# Fitting a nanobody to the helices of a DUF433 protein

How does a binder hold a surface that is partly oily and partly charged? Hydrophobic side chains need a close fit away from water, while charged ones resist burial unless they get a polar partner in return. Our target, a DUF433 domain-containing protein from a Chloroflexota bacterium, offers both kinds across a mostly helical site.

The target sequence: MVATAVHEHRYVHEVPGVNGGYPVVRGTRTPVRSIVEIFRQLDDFDRTAAYFSHLSPEQVRDALEYYIVHPERVDEDQRLNQAAWRRLTGR

The starting nanobody, 124 residues long: QVQLVESGGGLVQAGGSLKVSCAASGRTFSNYNMAWFRQAPGKEREFVSGISFLGLPLYADSVKGRFTISRDNTKNTVSLQMDSLKPEDTAVYYCAAIHSSSLSIRSPDAVDYWGQGTQVTVSS

Residues are numbered sequentially along each chain, without an antibody numbering scheme. Every structure and outcome here is computed, and none has been checked by experiment.

Two binder loops make the starting interface. In CDR2, Phe53, Leu54, Leu56 and Leu58 lie against the target's helices. In CDR3, Leu103 and Ile105 add hydrophobic contact, while Ser100 hydrogen-bonds to Asp43 in a target loop. Each candidate is made from the best design so far and compared with it.

## 1. S100N/L103V

In CDR3, Ser100 hydrogen-bonds to the target's Asp43, and Leu103 nestles against Val36, Phe39, Tyr67 and Ile68. How would you describe the impact of S100N/L103V on binding?

Strongly negative, the prediction says, with no reliable binding pose. The shorter valine may fail to span those four hydrophobic residues, though the asparagine could share the blame. We keep the starting design.

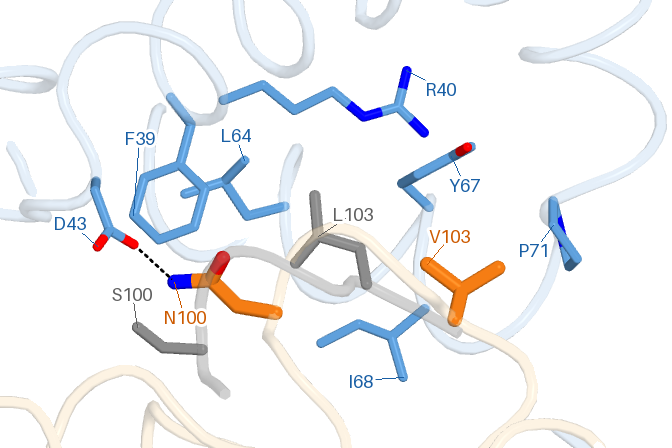
S100N and L103V near the target's Phe39, Asp43, Tyr67 and Ile68, with old side chains gray, new ones orange and target residues blue. Here and below, any dashes link polar atoms that lie close in one sampled model; the text counts only contacts that most of the models share.

## 2. L54Q/S101D

Leu54 in CDR2 rests against the target's Phe45, Arg61 and Leu64, and its backbone hydrogen-bonds to Arg61. Ser101 in CDR3 grazes Phe39, Arg40 and Asp43. Quick sanity check on L54Q/S101D: gain, loss, or wash?

A large predicted loss, with no convincing placement for the binder. Glutamine brings a polar amide to an oily patch, and aspartate may be repelled by Asp43. Neither edit stays.

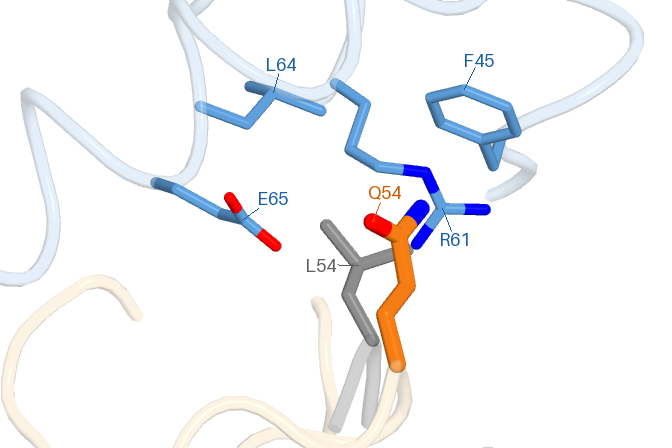
L54Q, laid onto the earlier design's pose, with the target's Phe45, Arg61, Leu64 and Glu65.

## 3. S52G/R106T

Ser52 in CDR2 only brushes the target's Ile68, as Arg106 in CDR3 does Val69. After S52G/R106T, how well does this binder bind?

Probably far less well, since no dependable pose emerges. Such light contacts do not explain the drop, though glycine might make CDR2 too flexible. The starting design stands.

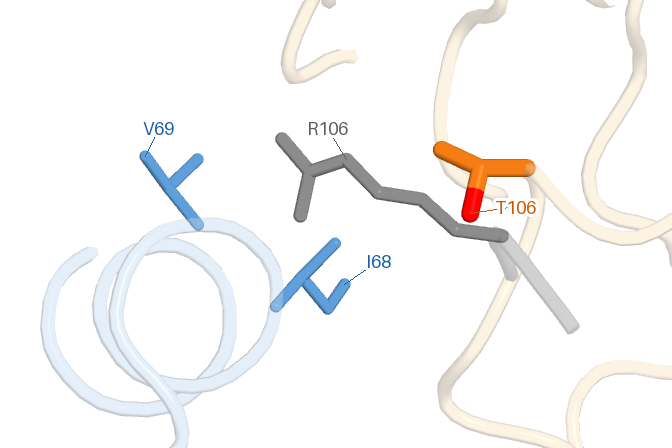
R106T beside the target's Ile68 and Val69.

## 4. S101T/S104R

Within CDR3, Ser101 skims the target's Phe39, Arg40 and Asp43, while Ser104 has no lasting contact. What does S101T/S104R do to the interaction with the target?

It tightens the modelled interaction. Thr101 settles against Arg40 and Asp43, with a backbone hydrogen bond to Arg40. Arg104 forms a salt bridge with Asp75, and the unedited Arg106 gains a hydrogen bond to the backbone of Ile68.

Threonine's extra methyl plausibly improves the fit, while arginine has the length and charge to reach an outlying acid. The pair shares the credit, and this becomes the best design so far.

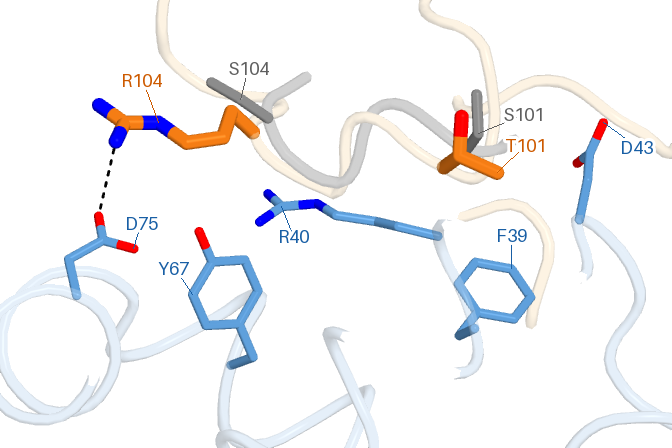
S101T and S104R with the target's Phe39, Arg40, Asp43, Tyr67 and Asp75.

## 5. L56I/R106H

Leu56 in CDR2 lies against the target's Glu65 and Ile68, and Arg106 now bonds to Ile68's backbone. How does L56I/R106H affect binding?

Very badly, according to the prediction, which finds no trustworthy pose. Histidine probably cannot match arginine's reach, and isoleucine's earlier branch may fit the helix poorly. Both are dropped.

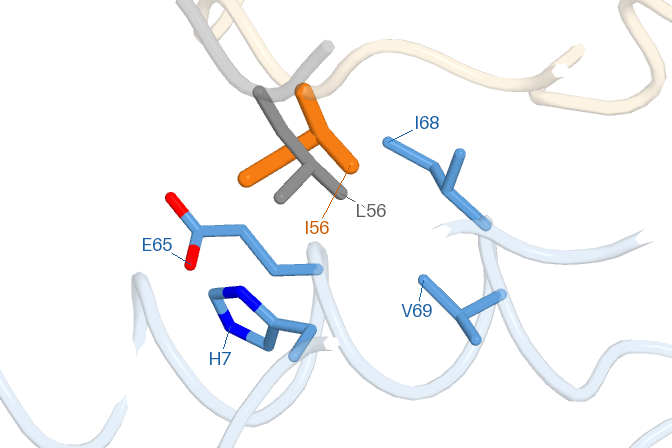
L56I among the target's His7, Glu65, Ile68 and Val69.

## 6. F53L/S102E

Phe53 in CDR2 meets the target's Phe39, and the backbone of Ser102 in CDR3 hydrogen-bonds to Arg40. Is F53L/S102E a gain, a loss, or a wash?

A heavy computed loss, leaving the pose uncertain. Leucine gives up a contact between aromatic rings. Glutamate might seem a natural partner for Arg40, but could be too bulky here. Either edit may be responsible, and neither is kept.

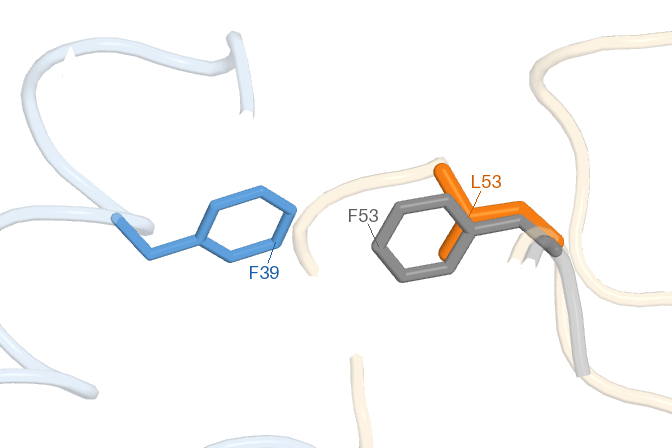
F53L next to the target's Phe39.

## 7. I105V/P108L

In CDR3, Ile105 leans on the target's Ile68, while Pro108 has no regular partner. How well does the nanobody bind after I105V/P108L?

Probably about as well as before. Val105 only grazes Ile68, and Leu108 finds no contact. The Arg104 salt bridge and the Arg106 hydrogen bond both vanish, which suggests neither is indispensable. The edits are not adopted.

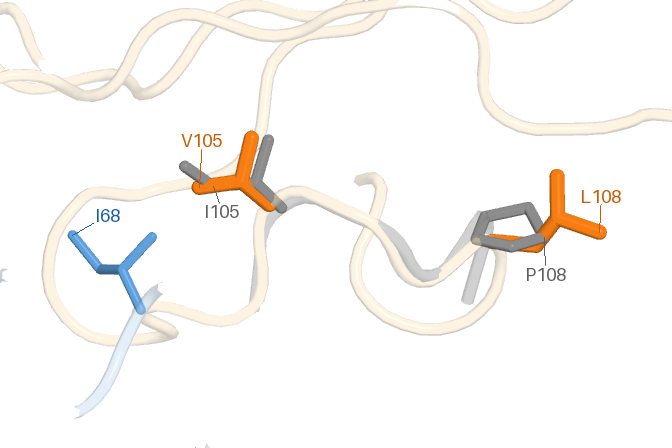
I105V and P108L, with the target's Ile68.

## 8. T101V/S102P

The binder's Thr101 and Ser102 each make a backbone hydrogen bond to the target's Arg40, and Thr101 also presses against Arg40 and Asp43. What does T101V/S102P do to the interaction?

It loosens the predicted interaction greatly. Val101 keeps that packing, but Pro102 only brushes Arg40 and Tyr67. Both backbone bonds disappear, as does Arg106's bond to Ile68. Proline's rigid ring may bend the loop out of register, and valine lacks threonine's hydroxyl. We discard both.

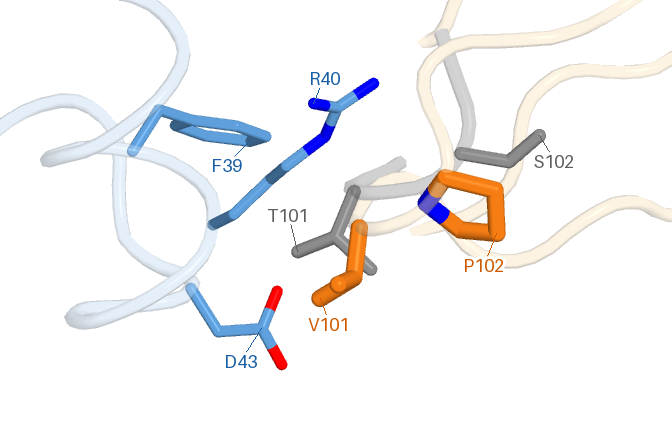
T101V and S102P with the target's Phe39, Arg40 and Asp43.

## 9. L103W/R106V

The binder's Leu103 sits among the target's Val36, Phe39, Tyr67 and Ile68, and Arg106 bonds to Ile68's backbone. How would you rate the impact of L103W/R106V?

Most likely very negative, as no credible pose remains. Tryptophan may overfill the space leucine occupies, and a valine side chain cannot donate a hydrogen bond. The pair is set aside.

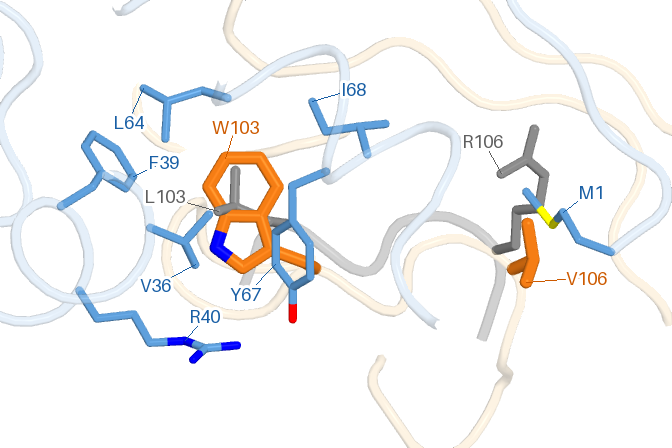
L103W and R106V, with target residues including Val36, Phe39, Tyr67 and Ile68.

## 10. L54P/T101A

The binder's Leu54 contacts the target's Arg61, and Thr101 contacts Arg40 and Asp43. Each also makes a backbone hydrogen bond to its arginine. Gain, loss, or wash for L54P/T101A?

A steep predicted loss, with no firm pose. Proline could distort CDR2, while alanine offers less packing surface than threonine. The design from candidate 4 stays.

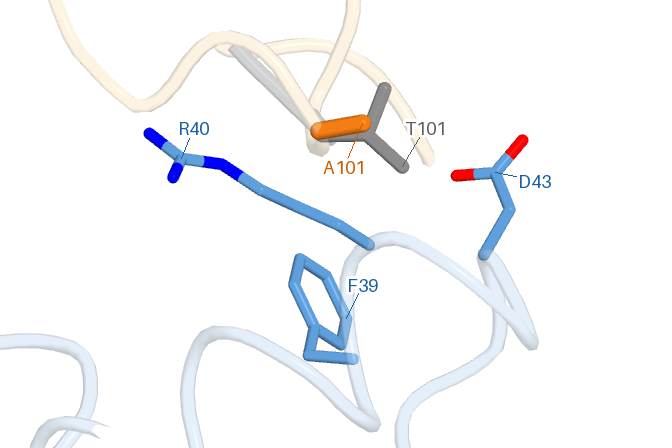
T101A near the target's Phe39, Arg40 and Asp43.

## 11. H99Y

His99 in CDR3 makes only glancing contact with the target's Asp43. After H99Y, how well does this binder bind?

Probably better than before. Tyr99 both lies against Asp43 and hydrogen-bonds to it. The longer side chain appears to carry a hydroxyl within reach of the acid, and as the only edit it earns the credit. This is the new best design so far.

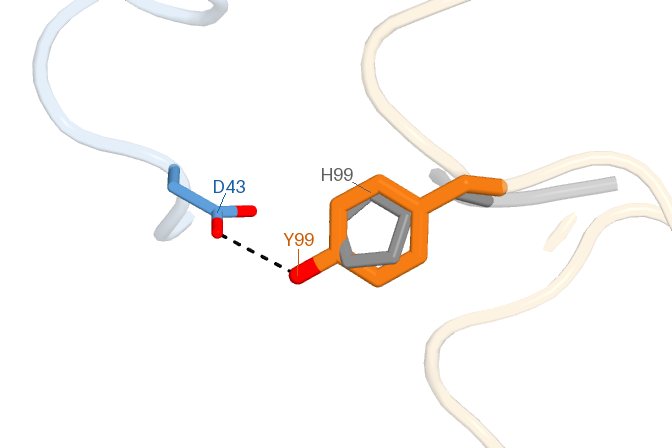
H99Y beside the target's Asp43.

## 12. L103I/I105W

The binder's Leu103 touches the target's Val36, Phe39, Tyr67 and Ile68, sharing Ile68 with Ile105. What happens to the interaction with L103I/I105W?

It is predicted to weaken sharply, and the binder has no clear pose. Isoleucine matches leucine's size but branches nearer the backbone, so shape may matter at 103. Alternatively, tryptophan may crowd Ile68. Neither goes forward.

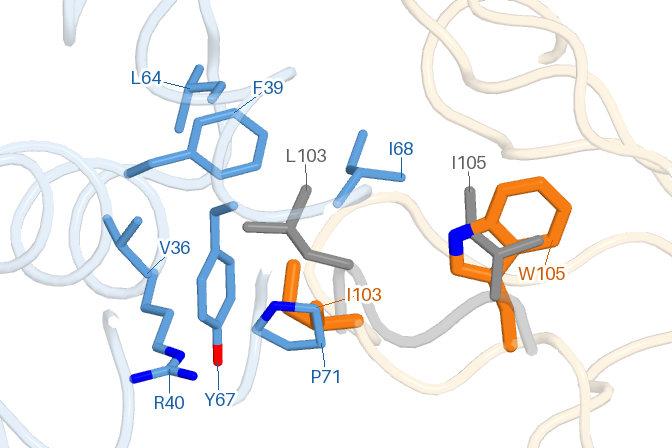
L103I and I105W, with target residues including Val36, Phe39, Tyr67 and Ile68.

## 13. N31D

Asn31 in CDR1 has no stable contact with the target. How would you describe the impact of N31D?

Negligible, most likely. Asp31 finds no partner either, so its charge presumably stays in water. Asparagine is retained.

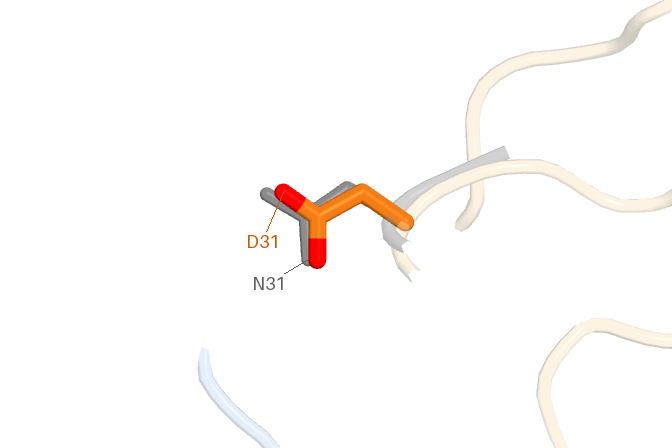
N31D, with no target residue close enough to draw.

## 14. I105V

The binder's Ile105 rests on the target's Ile68, and this time it changes alone. Is I105V a gain, a loss, or a wash?

A predicted wash. One carbon smaller, valine hardly reaches Ile68. Together with candidate 7, this suggests the contact tolerates a little trimming. We keep isoleucine.

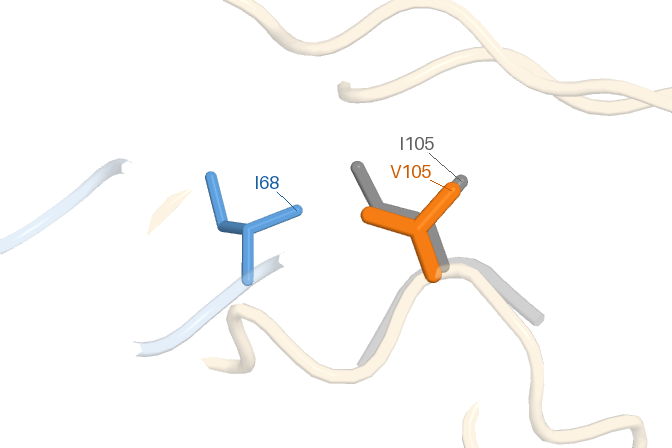
I105V beside the target's Ile68.

## 15. T28N/S100K

Thr28 in CDR1 has no steady partner, and Ser100 in CDR3 by now only skims the target's Phe39 and Asp43. How well does the nanobody bind with T28N/S100K?

Better than before, the prediction suggests. Lys100 lies against Phe39 and Asp43, forms a salt bridge with Asp43 and hydrogen-bonds to its backbone. Lysine suits this boundary, offering a hydrocarbon stem to the ring and a positive tip to the acid.

Asn28 makes no lasting contact, so lysine is the likelier cause, though it is not tested alone. Both edits enter the best design so far.

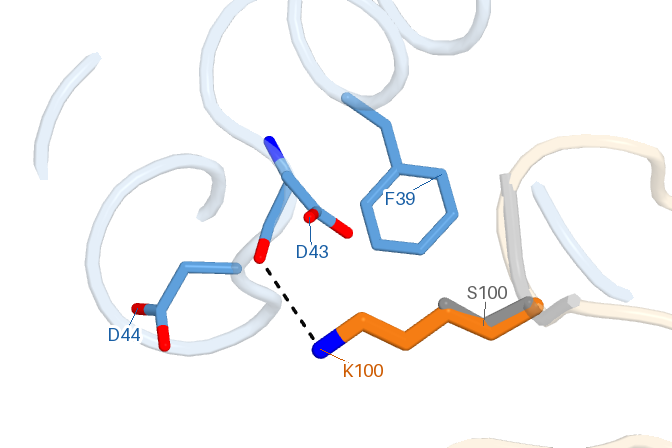
S100K with the target's Phe39, Asp43 and Asp44.

## 16. N31D/N33H

Neither Asn31 nor Asn33 in CDR1 touches the target consistently. What does N31D/N33H do to the interaction?

Nothing notable, as the modelled interaction holds. Asp31 stays unengaged and His33 grazes Ile68. Leu54 loses its contact with Leu64, and Arg104 its salt bridge to Asp75, again hinting that this bridge is optional. Neither edit is taken up.

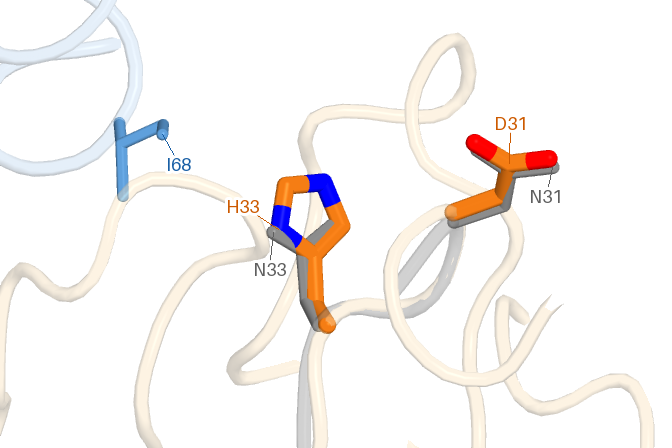
N31D and N33H, with the target's Ile68.

## 17. T101D/S102T

The binder's Thr101 now fits against the target's Phe39, Arg40 and Asp43, and both it and Ser102 bond to Arg40 through their backbones. What is the impact of T101D/S102T on binding?

Severely negative in the prediction, with no reliable pose. As in candidate 2, aspartate at 101 may be repelled by Asp43, although threonine's branch could also crowd position 102. We leave both behind.

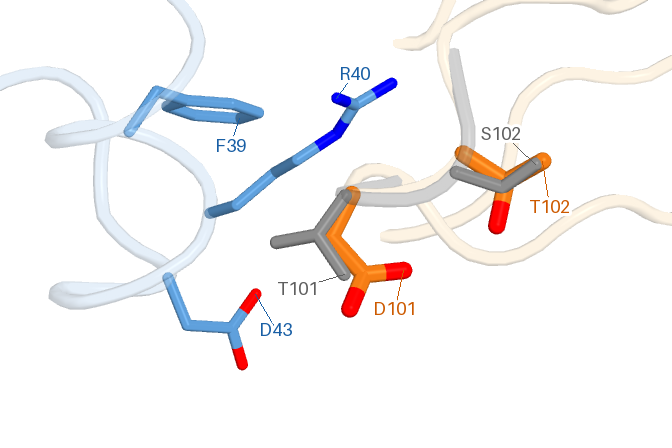
T101D and S102T near the target's Phe39, Arg40 and Asp43.

## 18. N33H

Asn33 in CDR1 has no persistent target contact. On its own, is N33H a gain, a loss, or a wash?

A computed wash. His33 brushes Ile68, Leu54 again loses Leu64, and the binder's Arg104 comes near the target's like-charged Arg40. These shifts seem either minor or offsetting, and asparagine stays.

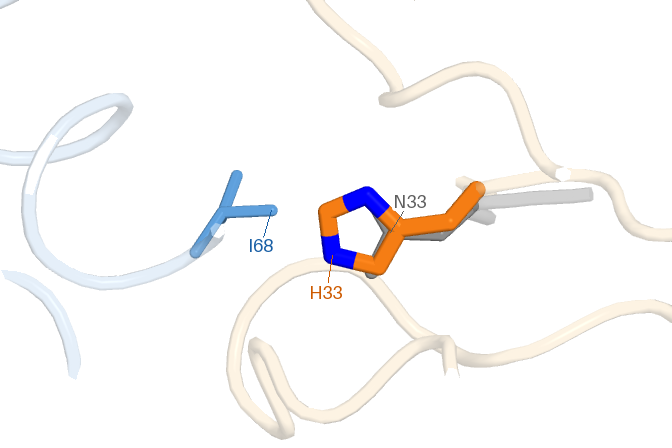
N33H near the target's Ile68.

## 19. S107D

Ser107 in CDR3 makes no regular contact with the target. After S107D, how well does this binder bind?

Probably about as well as before. Asp107 is equally unengaged, so its charge likely has little to act on. We keep serine.

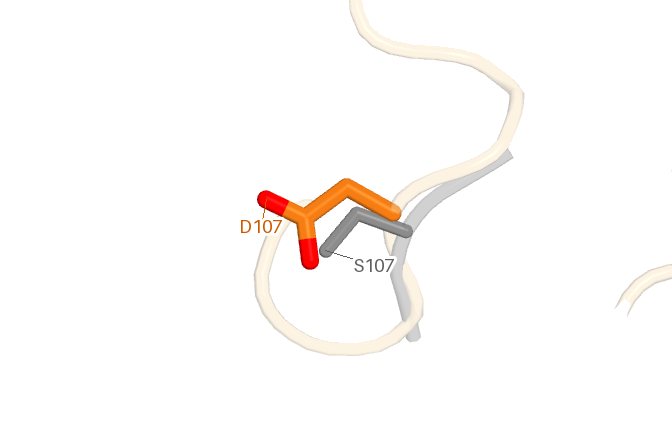
S107D, with no target residue near enough to draw.

## What this target wants

The best design overall is candidate 15, which carries T28N/H99Y/S100K/S101T/S104R. It is predicted to bind far better than the starting nanobody, with moderate confidence in the modelled interface.

Its sequence: QVQLVESGGGLVQAGGSLKVSCAASGRNFSNYNMAWFRQAPGKEREFVSGISFLGLPLYADSVKGRFTISRDNTKNTVSLQMDSLKPEDTAVYYCAAIYKTSLRIRSPDAVDYWGQGTQVTVSS

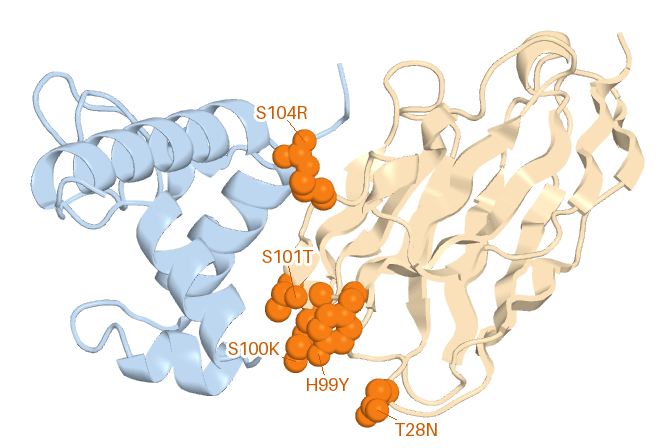
The whole final complex, with the target pale blue, the binder pale orange and side chains that differ from the start as orange spheres.

The predictions favor preserving the hydrophobic center. The binder's Leu103 meets the target's Val36, Phe39, Tyr67 and Ile68, while aromatic Phe53 covers Phe39 and Leu54 reaches Phe45, Arg61 and Leu64. Leu56, Leu58 and Ile105 gather around Ile68, with valine tolerated at 105.

At the polar edge, they favor a tyrosine donor at 99 and a long, positive lysine at 100, both addressing the target's Asp43. Small, neutral Thr101 and Ser102 present their backbones to Arg40. Arg106 reaches the backbone of Ile68 and Val69, and Arg104 pairs with Asp75, though that bridge looks dispensable.

The predictions argue against an acid at 101, proline at 54 or 102, and replacing Leu103 or Arg106. Each warning comes from paired edits, so individual blame remains uncertain. The edits tried at 31, 33, 107 and 108 bring no predicted benefit. What looks most promising is to keep the hydrophobic fit and give the nearby acids, especially Asp43, partners long enough to reach them.